# Editing a minibinder against acylphosphatase

Target acylphosphatase: MSLKLLSVDFEIHGKVQGVYFRKHTQEQGNQLGVRGWCMNTTRGTVIGNLQGTPDKILKMKNWLSTKGSPKSKITKAYFSNEQSISEYTQNEFIIKK

Starting binder: DLNFSKEELEEYKEDAKEMLEKVKKGKISKEDIEEEYLDNAEYQKDVLKKLIKQSSGKDRKIFELIYKFVENGNPEEILEIAKNQ

Predicted starting complex, target first:
């Protein structure tokens, strides 16, 4: 019986740089058991990728869309390229430089 | 192009004061400062230019000092700013 896994890309707009958003995203991902990565963009957004089971991905999407870090203000969350994957390609949730 | 709302401005002012207080008390590392405040210096400078333009008095001076800190890229400069506030 194989585990169903999803991979989905995200980009988060708003007051999301300089507010520890990436650190809190990493902590949330690791707490939920969602793997992947995030990074700051030059345009002031945070992008990344999520890998996990559908229920964990749904929880992570909700957090990224509505909560974020305490000082953040999320104005828009985009999710794209959602697809099934057969295995994880990440060991944890990391912050890319 | 877009100016910050009055509410957004007050949040940024509070955030700057809180960050400086944490730096002054040694509750924020140089690494955190580098990763969180210097990682995208050009964008941070653009944000600070708006804040300076929309601020006056003491708040404006604080943003101007933070702008110079971001421009220089030296984490130790934020400590000097915090000590003098």
């Amino acid at each position: 019986m194989s585990l169903k896994l999803l991979s989905v890309d995200f980009e988060i707009h708003g007051k999301v740089q300089g507010v520890y958003f990436r650190k809190h995203t990493q902590e949330q991902g690791n707490q939920l058991g969602v793997r992947g990565w995030c990074m700051n963009t030059t345009r002031g957004t945070v992008i990344g990728n999520l890998q996990g089971t559908p229920d964990k991905i749904l929880k992570m999407k909700n957090w990224l869309s509505t909560k974020g870090s305490p000082k953040s203000k999320i104005t828009k969350a985009y999710f794209s390229n959602e697809q099934s994957i057969s295995e994880y390609t990440q060991n944890e949730f990391i912050i890319k430089k | 192009d877009l100016n910050f709302s009055k509410e957004e401005l007050e949040e940024y002012k509070e955030d700057a004061k809180e960050m400086l207080e944490k730096v002054k008390k040694g509750k924020i590392s140089k690494e955190d400062i580098e990763e969180e405040y210097l990682d995208n210096a050009e964008y941070q400078k653009d944000v600070l230019k708006k804040l300076i333009k929309q601020s006056s008095g003491k708040d404006r001076k604080i943003f101007e000092l933070i702008y110079k800190f971001v421009e220089n890229g030296n984490p130790e400069e934020i400590l000097e700013i915090a000590k003098n506030q």

All structures and binding effects described here are predicted by computation, and none has been measured.

## D to V at position 39

Binder D39, in a loop, forms a salt bridge with target R22 and a hydrogen bond with target N40. The valine mutant is predicted to engage the target less strongly than the starting design, which remains the current lead. It has no reliable pose, but valine's side chain can make neither polar contact, a likely source of the loss.

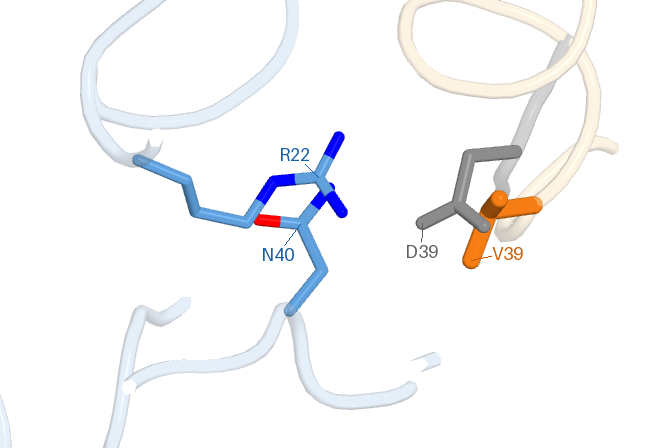
D to V at position 39, with the old side chain in gray, the new one in orange, and target R22 and N40 in blue. Here and below, any dashes link polar atoms that lie close in one sampled model; the text counts only contacts that most of the models share.

## D to N at position 32, Y to E at 43, Q to Y at 44

Binder D32, in helix 2, rests against target Y20. In helix 3, Y43 lies against target R43 and G44, and Q44 grazes target Q17 and G18. With these edits, predicted binding deteriorates sharply versus the current lead. No dependable arrangement emerges, and the loss cannot be assigned to any one edit.

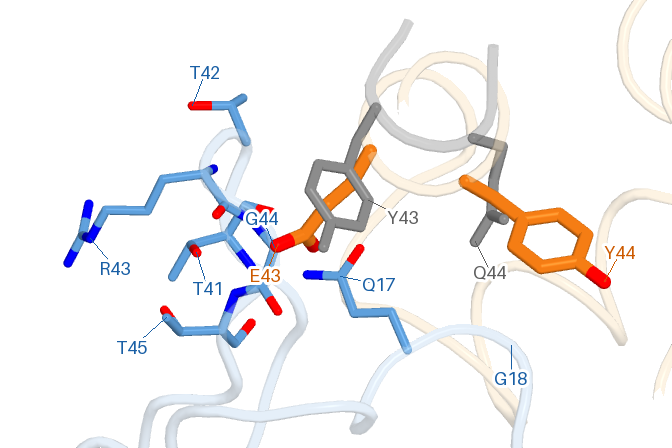
Y to E at position 43 and Q to Y at 44, laid onto the earlier pose near target Q17, G18 and T41 to T45.

## E to K at position 18, E to Y at 36, D to E at 39

Binder E18, in helix 1, pairs with target K71. E36, in helix 2, hydrogen bonds to the backbone of target G18, V19 and Y20 and, like D39, pairs with target R22. Owing to these edits, the modelled complex weakens greatly, and its geometry is uncertain. Charge reversal and a bulky ring in place of a backbone-binding carboxylate are both plausible causes.

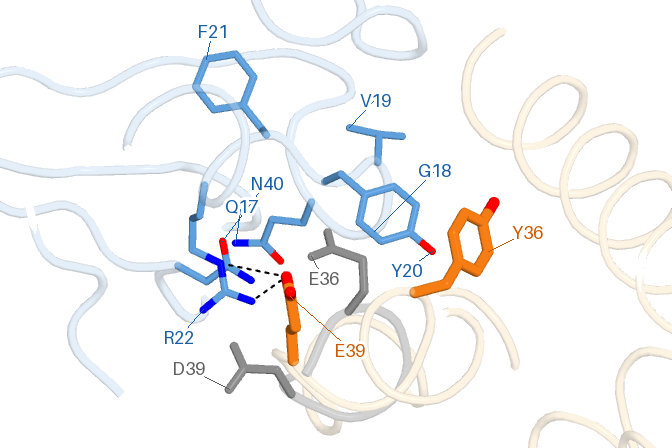
E to Y at position 36 and D to E at 39, with target Q17 to R22 and N40.

## Y to Q at position 43

Binder Y43, which leans on target R43 and G44, now changes alone. The mutant is expected to lose much of the current lead's affinity. Its placement is unresolved, but glutamine probably cannot replace the broad, flat surface that a ring offers to a glycine and an arginine.

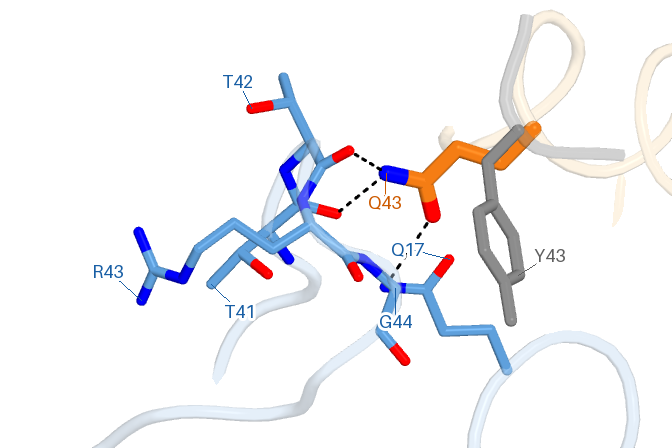
Y to Q at position 43, with target Q17 and T41 to G44.

## I to V at position 33

Binder I33, in helix 2, has no lasting contact with the target. The valine mutant is predicted to bind less strongly than the current lead. It yields no trustworthy pose, and contacts do not explain the result. The smaller side chain may give poorer support to the helix carrying binder E36.

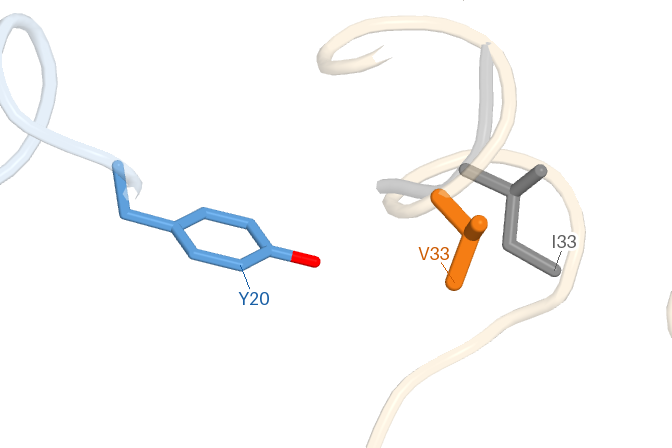
I to V at position 33, with target Y20.

## Y to D at position 43

Aspartate replaces the binder ring that covers target R43 and G44. Computed binding deteriorates steeply versus the current lead, with no clear bound arrangement. An acid might seem suited to a nearby arginine, yet both aspartate and glutamine fare badly, suggesting that this site depends on packing surface.

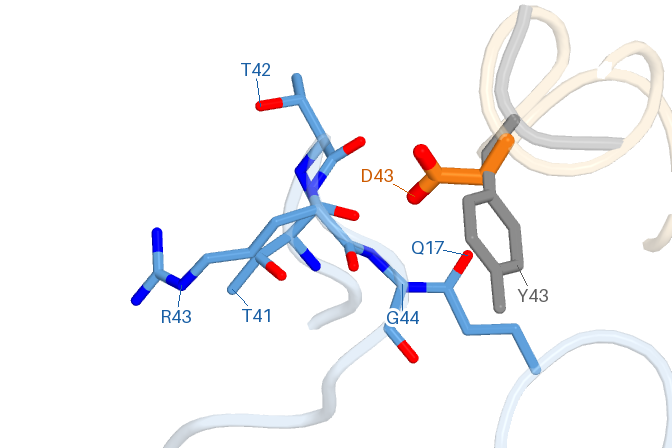
Y to D at position 43, laid onto the earlier pose beside target Q17 and T41 to G44.

## E to D at position 36

Binder E36 reaches both the backbone of the target's G18 to Y20 loop and the charge of target R22. Owing to this edit, the predicted complex weakens greatly and has no settled geometry. Aspartate keeps the charge but is one methylene shorter. Hydrogen bonds demand close distances and suitable angles, so reach probably matters here.

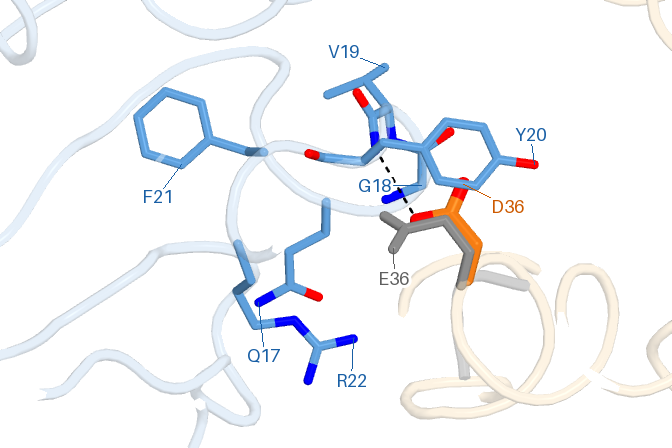
E to D at position 36, with target Q17 to R22.

## Y to R at position 12

Binder Y12, in helix 1, rests against target K15. The arginine mutant is expected to gain affinity, and it becomes the current lead. R12 still lies against target K15 despite their like charges, and binder N40 gains contact with target T42. These contacts do not fully explain the gain. Arginine may preserve packing through its long chain while offsetting the neighboring binder acids E11 and D15.

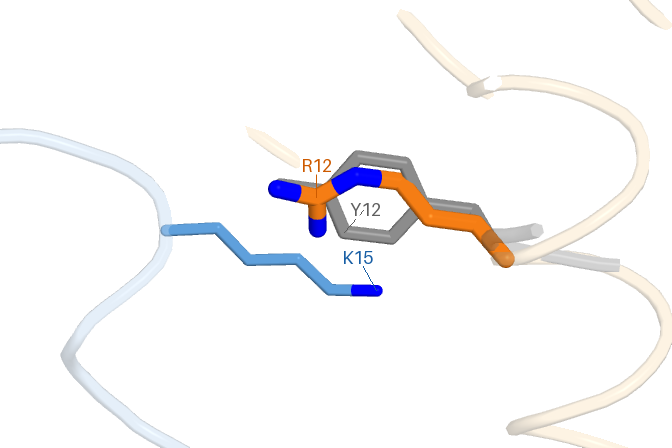
Y to R at position 12, with target K15.

## N to G at position 40

Binder N40, in the loop, hydrogen bonds to target Q17 and the backbone of target T41, and touches target T42. The glycine mutant is predicted to engage the target less strongly than the current lead. G40 only brushes target Q17, and binder D39 loses its hydrogen bond to target N40. Removing the side chain seems to cost its own contacts and unsettle its neighbor.

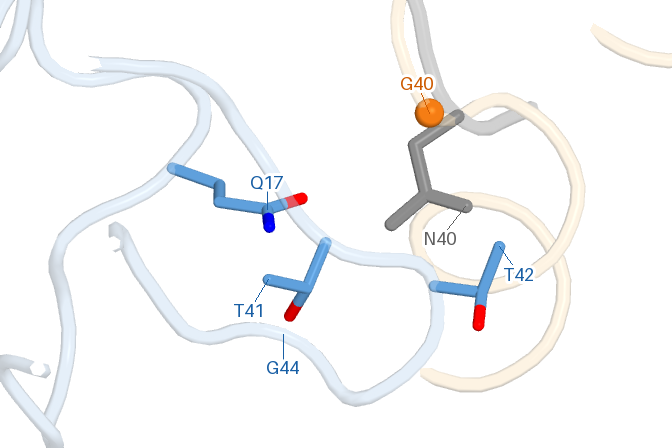
N to G at position 40, with target Q17, T41, T42 and G44.

## R to E at position 12

Binder R12 lies alongside the similarly charged target K15. With glutamate there, predicted binding deteriorates severely versus the current lead. No pose is firm enough to show a new salt bridge. Another acid beside binder E11 and D15 may strain helix 1, which would fit the preference for arginine over tyrosine as well as over glutamate.

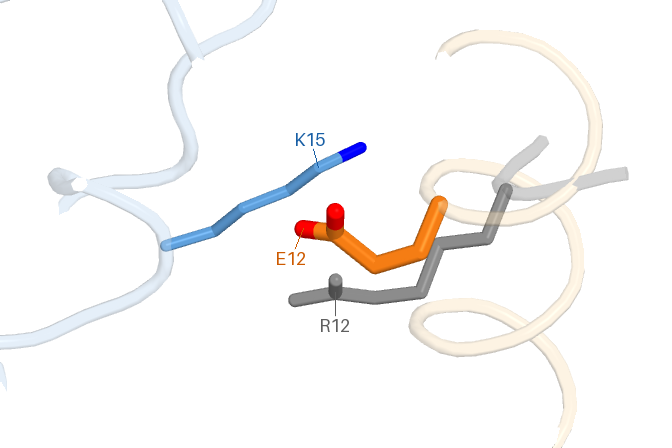
R to E at position 12, laid onto the earlier pose beside target K15.

## D to L at position 32, E to S at 36, D to E at 39

Binder D32 touches target Y20, E36 holds the backbone of target V19 and Y20, and both E36 and D39 pair with target R22. Owing to these edits, the modelled complex weakens greatly and cannot be placed reliably. Serine's short reach would fit the aspartate result at position 36, although the other edits may contribute.

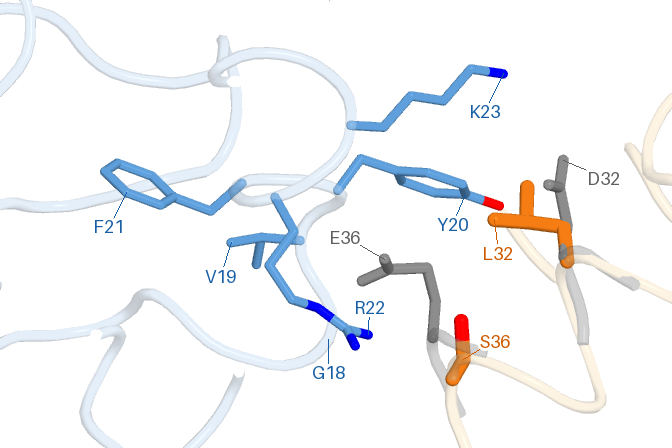
E to S at position 36 and D to L at 32, laid onto the earlier pose near target G18 to K23.

## D to V at position 39, alongside R12

In the current lead, binder D39 still bonds to target R22 and N40. The valine mutant is expected to lose a great deal of affinity. Its pose is again uncertain, and in this setting nothing appears to make up for the missing carboxylate.

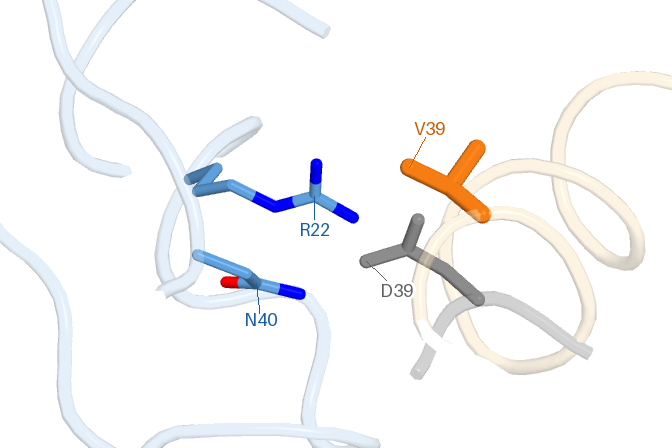
D to V at position 39, with target R22 and N40.

## Q to L at position 44

Binder Q44 makes only glancing contact with target Q17 and G18. The leucine mutant is predicted to hold the target less strongly than the current lead. L44 finds no persistent contact, although binder Y37 now meets target G18. A branched aliphatic side chain may fit this stretch of target loop poorly.

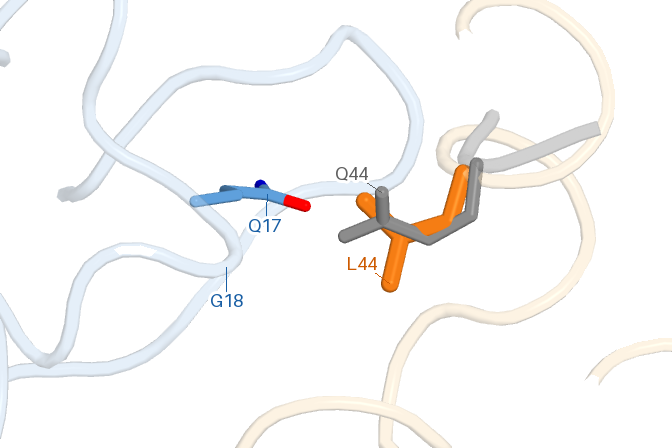
Q to L at position 44, with target Q17 and G18.

## E to A at position 18

Binder E18 forms a salt bridge with target K71. With alanine there, computed binding falls far below that of the current lead. A18 makes no sustained contact with the target. Since alanine suits a helix well, the lost charge pair is a likelier cause than damage to the fold.

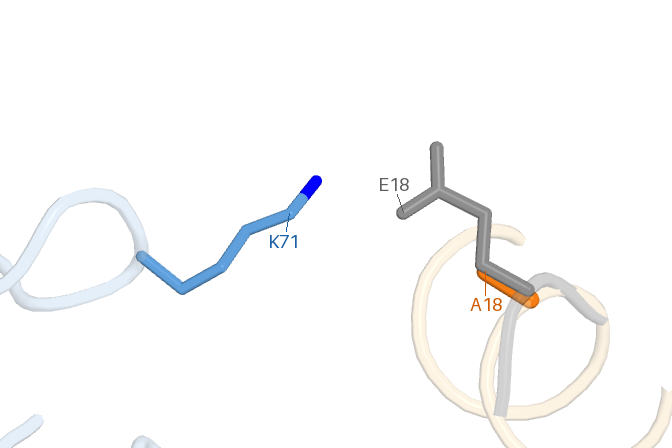
E to A at position 18, with target K71.

## D to N at position 32, E to R at 35, N to L at 40

Binder D32 touches target Y20, E35 makes a backbone hydrogen bond with target R22, and binder N40 contacts target Q17, T41 and T42. Owing to these edits, the predicted complex weakens greatly, leaving its arrangement unclear. Removing acids and adding arginine near a basic surface may be unfavorable, as may losing the amide at position 40, but the effects cannot be separated.

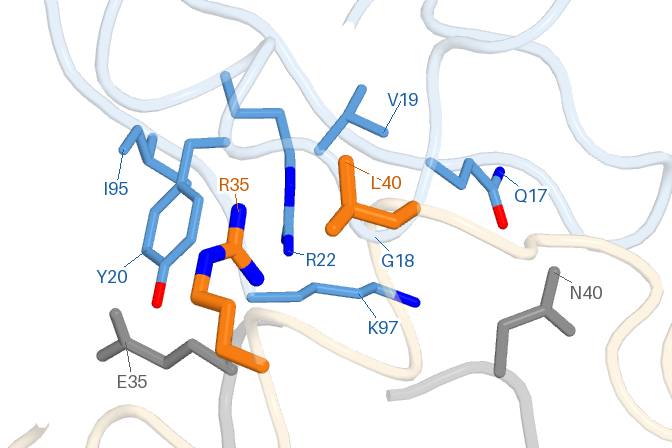
N to L at position 40 and E to R at 35, laid onto the earlier pose near target Q17 to Y20, R22, I95 and K97.

## D to V at position 39, N to G at 40, P to F at 75

Binder D39 bonds to target R22 and N40, while binder N40 contacts target Q17, T41 and T42. Binder P75, in helix 5, has no stable target contact. The mutant is expected to gain a great deal of affinity, and all three edits join R12 in the current lead.

V39 makes a backbone hydrogen bond with target R22 and rests against target K97, while G40 makes a backbone hydrogen bond with target N40. Binder I28 takes over from D32 against target Y20, E35 meets target I95, and E36 adds a backbone hydrogen bond with target R22.

Each loop edit is unfavorable alone, so their effects appear to depend on context. Glycine may let the loop adopt a shape that accommodates valine and presents its backbone to the target. F75 has no regular target contact but could act through the fold, and its share is unknown.

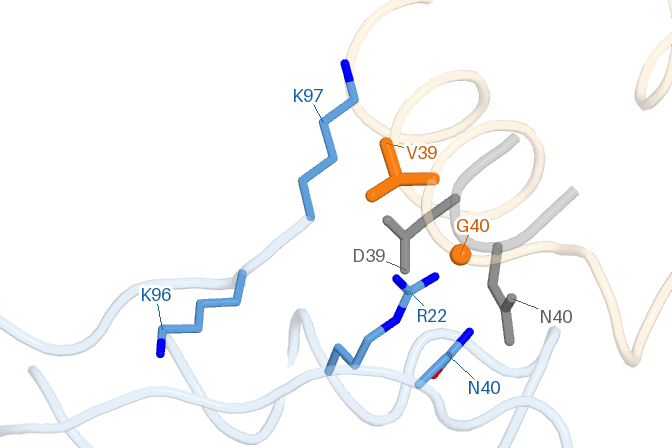
N to G at position 40 and D to V at 39, with the old binder laid onto the new pose near target R22, N40, K96 and K97.

## Q to F at position 44

In the current lead, binder Q44 lies against target Q17. The phenylalanine mutant is predicted to engage the target more strongly, and the edit is kept. F44 covers both Q17 and G18 of the target. A flat ring may suit the exposed backbone at glycine better than glutamine or leucine does, although leucine was tried only with the earlier binder loop.

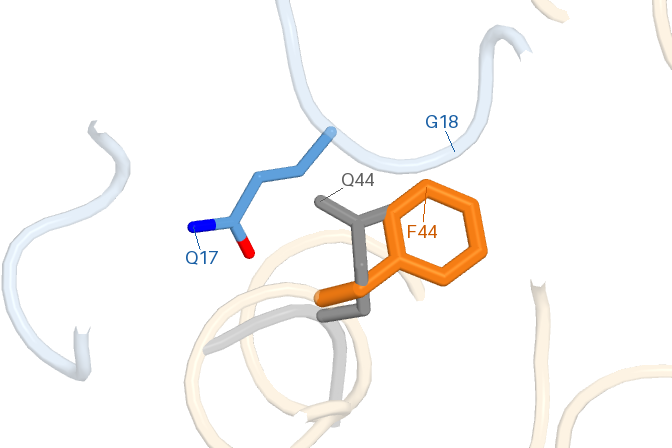
Q to F at position 44, with target Q17 and G18.

## What the target wants from a binder

The best design carries Y to R at position 12, D to V at 39, N to G at 40, Q to F at 44 and P to F at 75. It is predicted to bind far better than the starting design, and its interface is modelled with confidence.

Final binder: DLNFSKEELEERKEDAKEMLEKVKKGKISKEDIEEEYLVGAEYFKDVLKKLIKQSSGKDRKIFELIYKFVENGNFEEILEIAKNQ

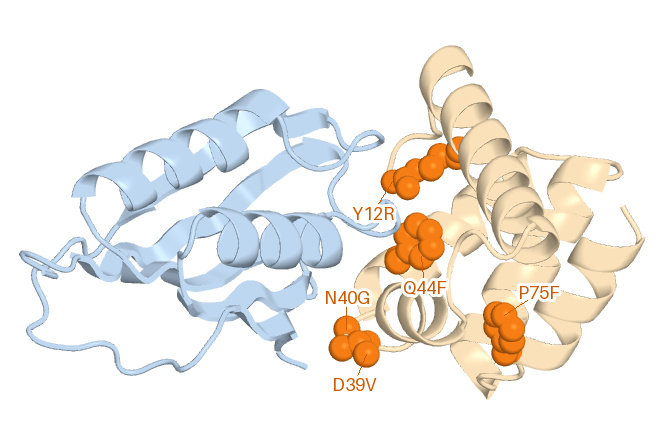
The whole final complex, with the target in pale blue, the binder in pale orange, and side chains that differ from the start as orange spheres.

The predictions favor acids facing the target's lysines. Binder E11 pairs with target K15 and K73, D15 with target K15 and K71, E18 with target K71, and D32 with target K23. Of these, only E18 is changed alone, and its removal is very costly. Binder position 36 calls for glutamate, long enough to reach the target's G18 to Y20 backbone while pairing with target R22.

Aromatic rings are favored at binder positions 43 and 44, with tyrosine against target Q17 and T42 to G44, and phenylalanine against target Q17 and G18. Binder I28 and E35 add packing against target Y20 and I95, respectively. The binder loop does best with V39 and G40 bonding through the backbone, a benefit seen only when they come together with F75.

The predictions disfavor shortening binder E36 or I33, replacing Y43 with a smaller polar residue, and making either loop edit alone. They also caution against adding an acid merely because a target base is near: binder position 43 prefers its ring, and position 12 prefers arginine even beside target K15.